Nanobody design against a VOC domain-containing protein

The target is a VOC domain-containing protein. Its site consists mostly of loops, with a few neighbouring strand residues. All structures and binding changes described here come from a computational model, and none has been measured.

Target sequence: MFAPKGSFSSFSVDDVARAREFYGQTLGLAVSDGAMGTLELSMPEGHRIFVYPKDNHEPATFTVLNLVVDDVEAAVDELNAAGVQTKIYDDPNLPTDEKGIARGMGPDIAWFKDPAGNVISVINPGSAAP

Starting nanobody: EVQLVESGGGLVQPGGSLTLSCAASGFTFSSYDMAWYRQAPGKKRELVAGIYTDGSKKYMDSVKGRFTISRDNAKNSVYLQMNSLRAEDTAVYYCARPPKSFTPPGGSDWSWGQGTLVTVSS

Numbering is sequential along each chain and follows no antibody scheme. At the start, the binder's CDR1 and CDR2 loops gather around target Met105, CDR3 reaches a hydrophobic patch including target Tyr89 and Trp111, and framework aromatics meet target Pro95. All mutations are in the binder, and each variant is built from and compared with the running best, initially the starting nanobody.

Variant 1. Ser56Phe/Phe102Tyr replaces a serine against target Pro130 and a phenylalanine against target Gly106, Pro107 and Ile123. Predicted binding is unchanged, and the start is retained. Phe56 adds target Ala129, while Tyr102 shifts to target Met105 and Gly106. Contacts also appear elsewhere, but gains and losses may cancel.

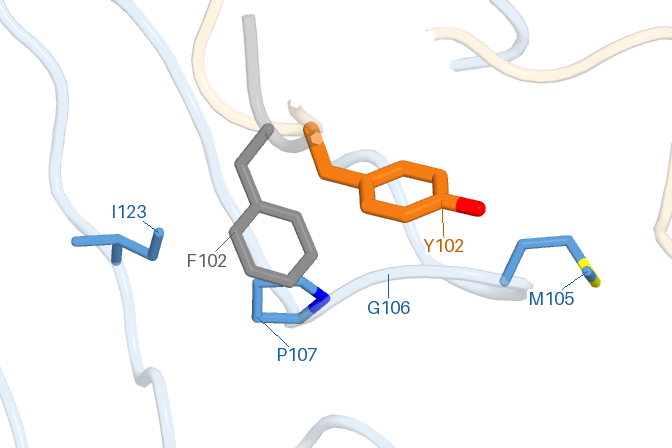
Phe102Tyr, with the old side chain gray, the new one orange, and target Met105, Gly106, Pro107 and Ile123 blue. The close-ups each come from a single predicted structure, whose polar contacts are dashed; the text counts only contacts that most of the models share.

Variant 2. Asp33Met/Ser56Ile changes residues resting on target Met105 and Pro130, respectively. The variant is far less likely to bind, by the model, and has no reliable placement. A long side chain at 33 may crowd target Met105, though neither mutation is tested alone.

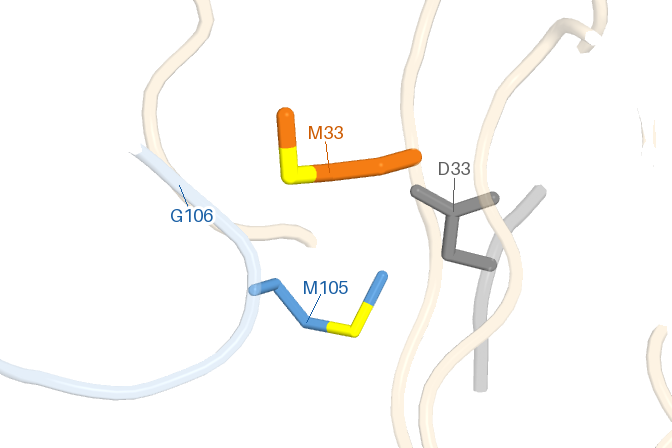
Asp33Met beside target Met105 and Gly106.

Variant 3. Asp33Ser/Lys58Tyr alters the aspartate against target Met105 and a lysine that hydrogen-bonds to the backbone of target Gly104. Predicted binding is greatly reduced, and the complex is uncertain. Losing the lysine's bond is one plausible cause.

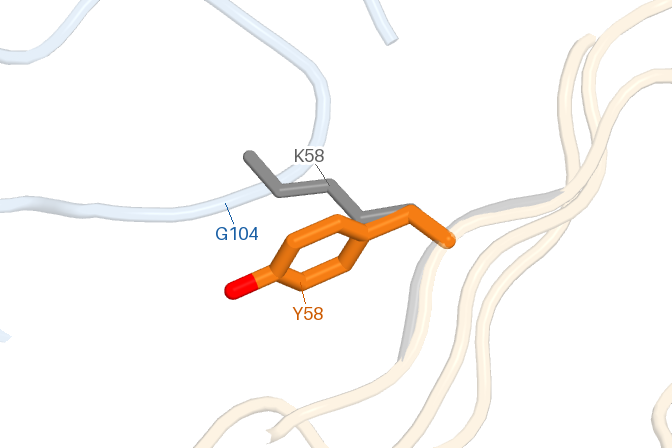
Lys58Tyr near target Gly104, with the variant laid onto the earlier design's pose.

Variant 4. Ser56Gln/Thr103Ile replaces the serine against target Pro130 and a threonine with no steady partner. Predicted binding is improved, making this the running best. Gln56 only grazes Pro130, the Ile103 backbone hydrogen-bonds to target Trp111, and binder Ala35 loses contact with target Met105. The new bond may anchor CDR3, but either mutation could be responsible.

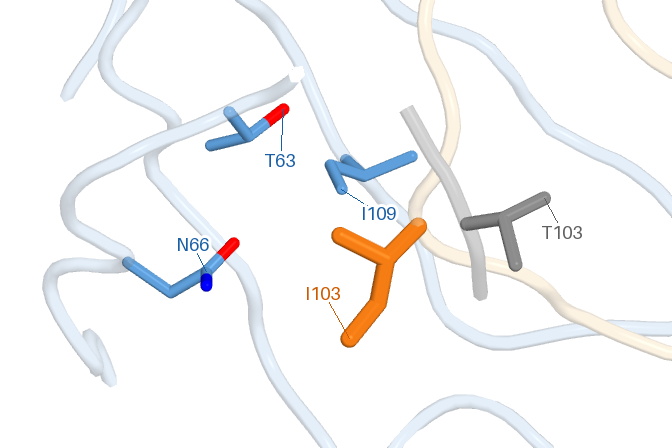
Thr103Ile with target Thr63, Asn66 and Ile109.

Variant 5. Gly106Ala/Ser108Ala changes two CDR3 residues that brush target Leu94 and, respectively, Tyr89 and Asn93. Predicted binding stays about level, so neither mutation is kept. The alanines make no lasting target contact, suggesting that those light contacts contribute little.

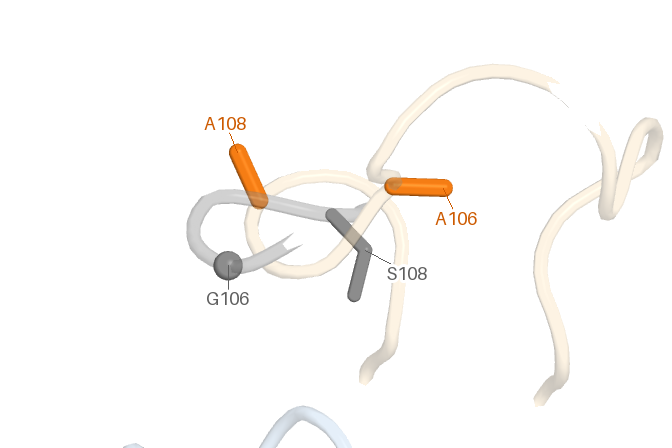
Gly106Ala/Ser108Ala, with the old binder laid onto the new pose and no target residue near enough to draw.

Variant 6. Phe102Tyr/Trp110Phe exchanges the rings lying on target Pro107 and Pro95. By the model, it is about as likely to bind, and the running best stands. Tyr102 adds target Met105 and Gly106, Phe110 holds Pro95, and Ile103 reaches target Ile123. Binder Trp112 loses its hydrogen bond to the target Asn93 backbone, perhaps offsetting these gains.

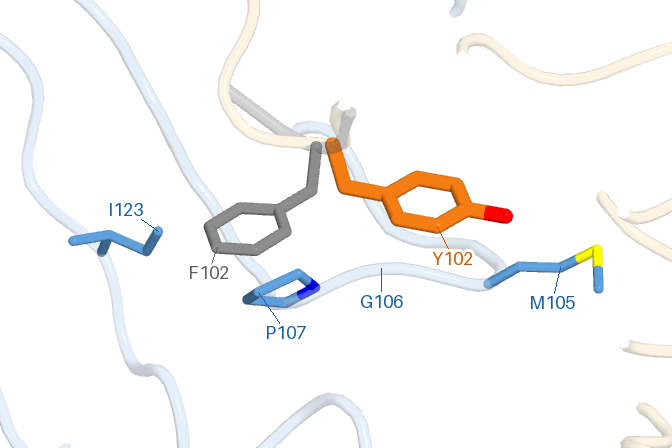
Phe102Tyr among target Met105, Gly106, Pro107 and Ile123.

Variant 7. Gly50Met/Gly106Thr gives side chains to two glycines, the first just reaching target Met105 and the second target Tyr89 and Leu94. Predicted binding is sharply reduced, with no dependable pose. There may be too little room at 50, or a loop may need glycine's flexibility.

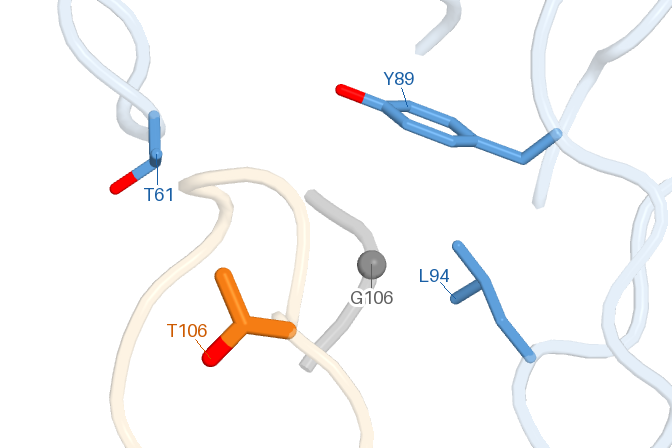
Gly106Thr near target Thr61, Tyr89 and Leu94.

Variant 8. Met34Trp/Tyr52Trp enlarges two neighbours of target Met105: Met34 skims it, while Tyr52 lies against it and hydrogen-bonds to its backbone. The model finds this variant less likely to bind. Trp34 remains marginal, and Trp52 touches target Met105, Ala129 and Pro130 without the bond. Broader packing may not make up for that loss.

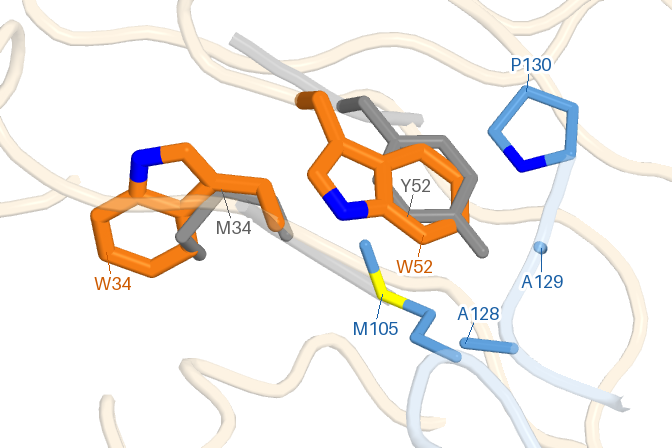
Tyr52Trp/Met34Trp with target Met105, Ala128, Ala129 and Pro130.

Variant 9. Tyr52Phe/Phe102Asp changes the tyrosine bonded to target Met105 and the ring on target Pro107. Predicted binding is much reduced, and no convincing complex emerges. Removing a hydroxyl while placing a charge by a nonpolar surface could be costly on both counts.

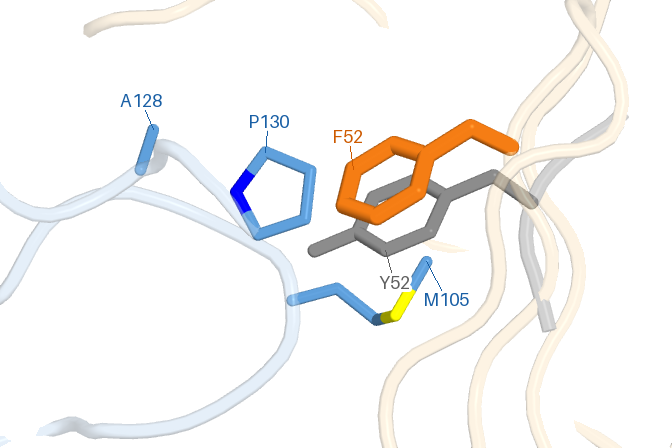
Tyr52Phe beside target Met105, Ala128 and Pro130.

Variant 10. Phe102Asp/Gly106His replaces the ring on target Pro107 and the glycine grazing target Tyr89 and Leu94. Predicted binding is reduced. Asp102 only brushes target Gly106 and Trp111, and His106 finds no steady partner. Together with variant 9, this suggests that aspartate is a poor substitute for a ring stacked on proline.

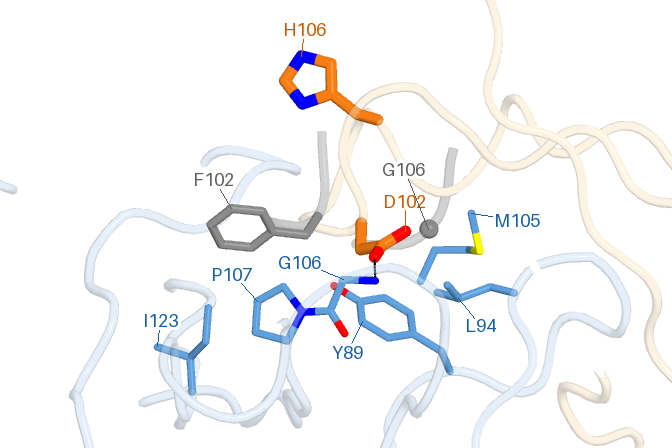
Phe102Asp/Gly106His with target Tyr89, Leu94, Met105, Gly106, Pro107 and Ile123.

Variant 11. Gln56Trp/Lys58Leu changes the glutamine just touching target Pro130 and the lysine bonded to target Gly104. By the model, binding is far less likely, and the pose is unresolved. Leucine cannot donate the lysine's hydrogen bond, which echoes variant 3, although the bulky tryptophan may also interfere.

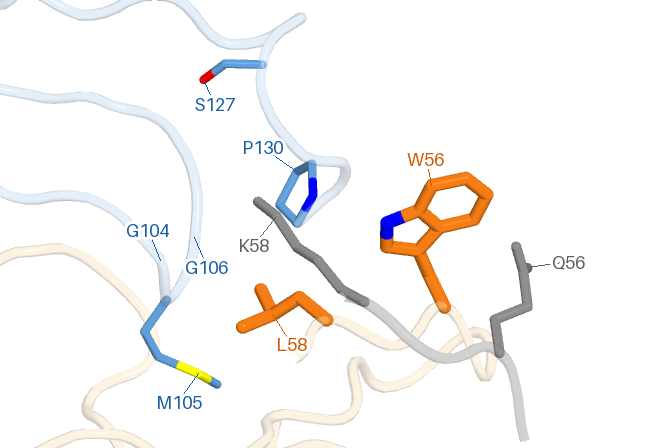
Lys58Leu/Gln56Trp near target Gly104, Met105, Gly106, Ser127 and Pro130.

Variant 12. Gly50Arg/Lys57Arg alters residues in faint contact with target Met105 and Pro130, respectively. Predicted binding is greatly reduced, leaving no trustworthy structure. As in variant 7, a large residue at 50 may take space that target Met105 needs.

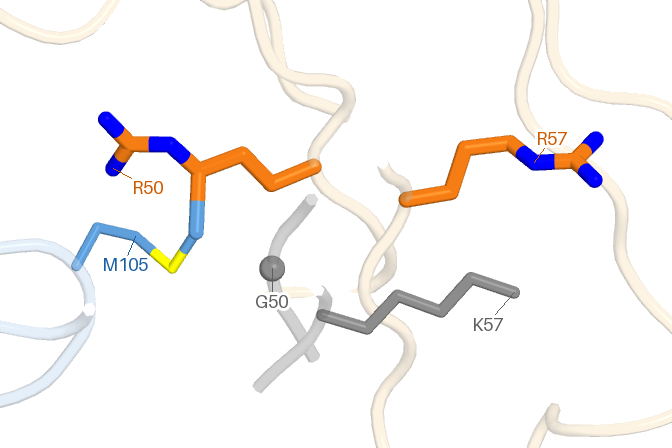
Gly50Arg/Lys57Arg with target Met105.

Variant 13. Asp33Asn/Met34Val changes one residue packed against target Met105 and another that skims it. Predicted binding is essentially unchanged, and the pair is not kept. Both contacts persist. Since asparagine resembles aspartate in shape, size may matter more than charge at 33.

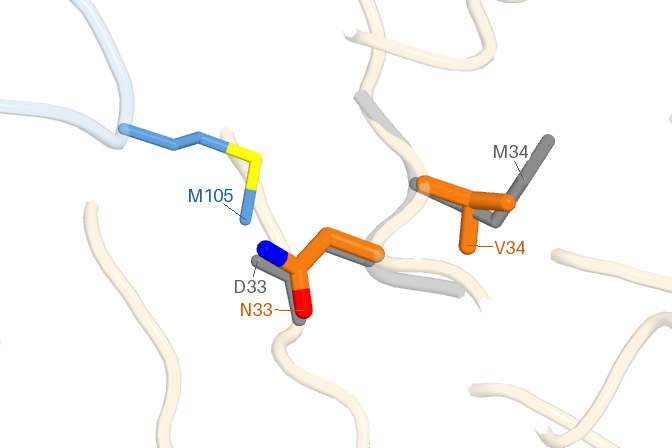
Asp33Asn/Met34Val beside target Met105.

Variant 14. Tyr52Phe/Phe102Tyr takes a hydroxyl from the ring bonded to target Met105 and adds one to the ring on target Pro107. Predicted binding holds steady, and the running best remains. Phe52 loses the bond but touches target Met105 and Pro130, while Tyr102 spans target Met105 to Pro107. New contacts elsewhere, including a backbone hydrogen bond from binder Gly107 to target Asp91, may compensate.

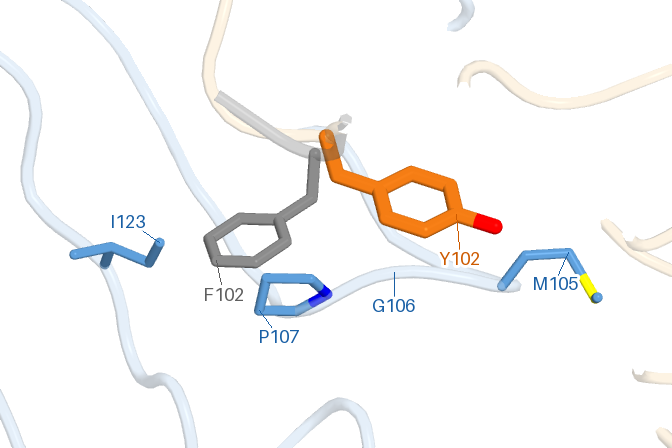
Phe102Tyr with target Met105, Gly106, Pro107 and Ile123.

Variant 15. Phe102Tyr/Pro104Ala changes the ring on target Pro107 and a proline lightly touching target Trp111. The variant is far more likely to bind, by the model, and becomes the running best. Tyr102 lies on target Met105 and Gly106, Ala104 still grazes Trp111, and Ile103 gains target Ile109. Earlier pairs containing Tyr102 are neutral, so removing proline may let CDR3 settle, perhaps in cooperation with the tyrosine.

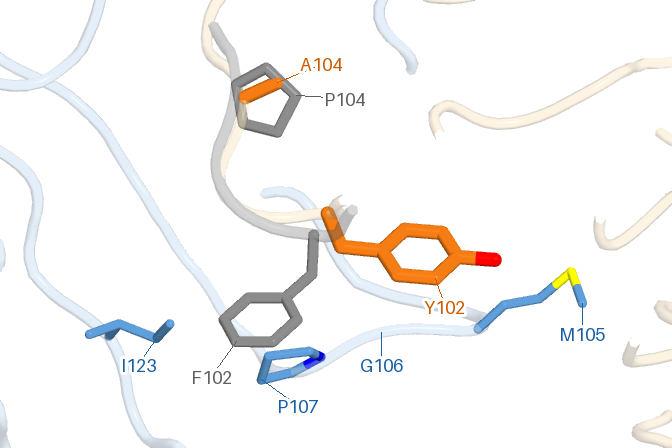
Phe102Tyr/Pro104Ala with target Met105, Gly106, Pro107 and Ile123.

Variant 16. Tyr102Trp/Trp110Phe replaces the tyrosine on target Met105 and Gly106 and the tryptophan on target Pro95. Predicted binding is sharply reduced. Trp102 sits on target Pro107 instead, while Phe110 retains Pro95. Since variant 6 tolerates Phe110, the larger ring at 102 is the likelier cause.

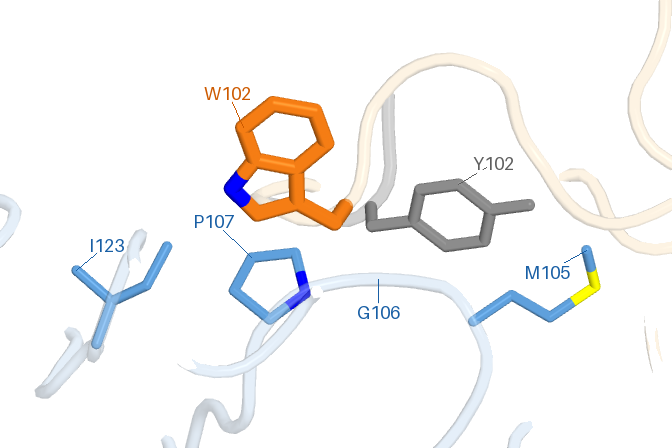
Tyr102Trp among target Met105, Gly106, Pro107 and Ile123.

Variant 17. Lys100Arg/Ile103Thr changes a lysine with no steady partner and reverts the isoleucine that touches target Ile109 and bonds through its backbone to target Trp111. Predicted binding is improved, and both mutations are kept. Thr103 preserves those contacts, meets target Asn66 and adds a backbone hydrogen bond to target Thr63, while Arg100 remains unengaged. Threonine may suit this partly polar spot once Ala104 is present, though an indirect effect of arginine is possible.

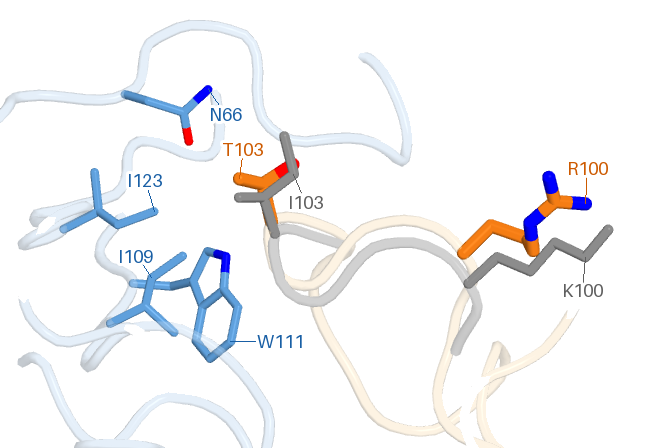
Ile103Thr/Lys100Arg with target Asn66, Ile109, Trp111 and Ile123.

The overall best is variant 17, which differs from the start by Ser56Gln/Lys100Arg/Phe102Tyr/Pro104Ala. Its predicted binding is greatly improved over the start, and its interface is modelled with confidence.

Final nanobody: EVQLVESGGGLVQPGGSLTLSCAASGFTFSSYDMAWYRQAPGKKRELVAGIYTDGQKKYMDSVKGRFTISRDNAKNSVYLQMNSLRAEDTAVYYCARPPRSYTAPGGSDWSWGQGTLVTVSS

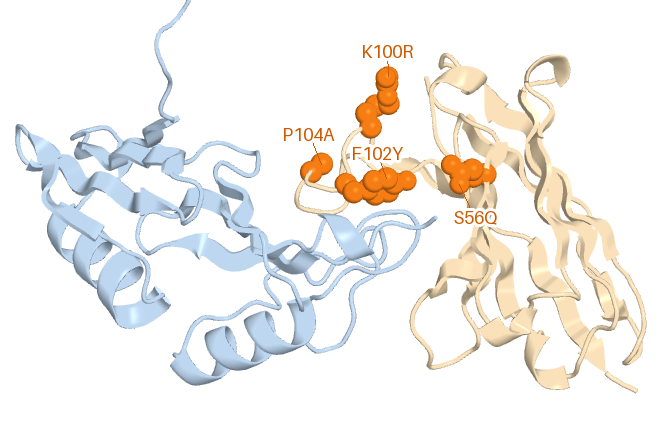
The final complex, with the target pale blue, the binder pale orange and side chains that differ from the start as orange spheres.

The predictions favor a binder that closely surrounds the target loop at Gly104 and Met105. On the binder, that means an aspartate-sized residue at 33, glycine at 50, and Tyr52 and Lys58 to bond with the target backbone, although Phe52 is tolerated alongside Tyr102. In CDR3, they favor Tyr102 along the same loop, Thr103 making backbone hydrogen bonds, and alanine at 104. Binder Pro105 supplies nonpolar packing against target Phe62, Tyr89, Trp111 and Val119, while the binder aromatics Tyr37, Trp110 and Trp112 cover target Asn93 to Pro95.

Because the mutations come in pairs, preferences at single positions are inferences. With that limit, the predictions argue against large residues at 50, replacing Lys58, tryptophan at 52, and aspartate or tryptophan at 102.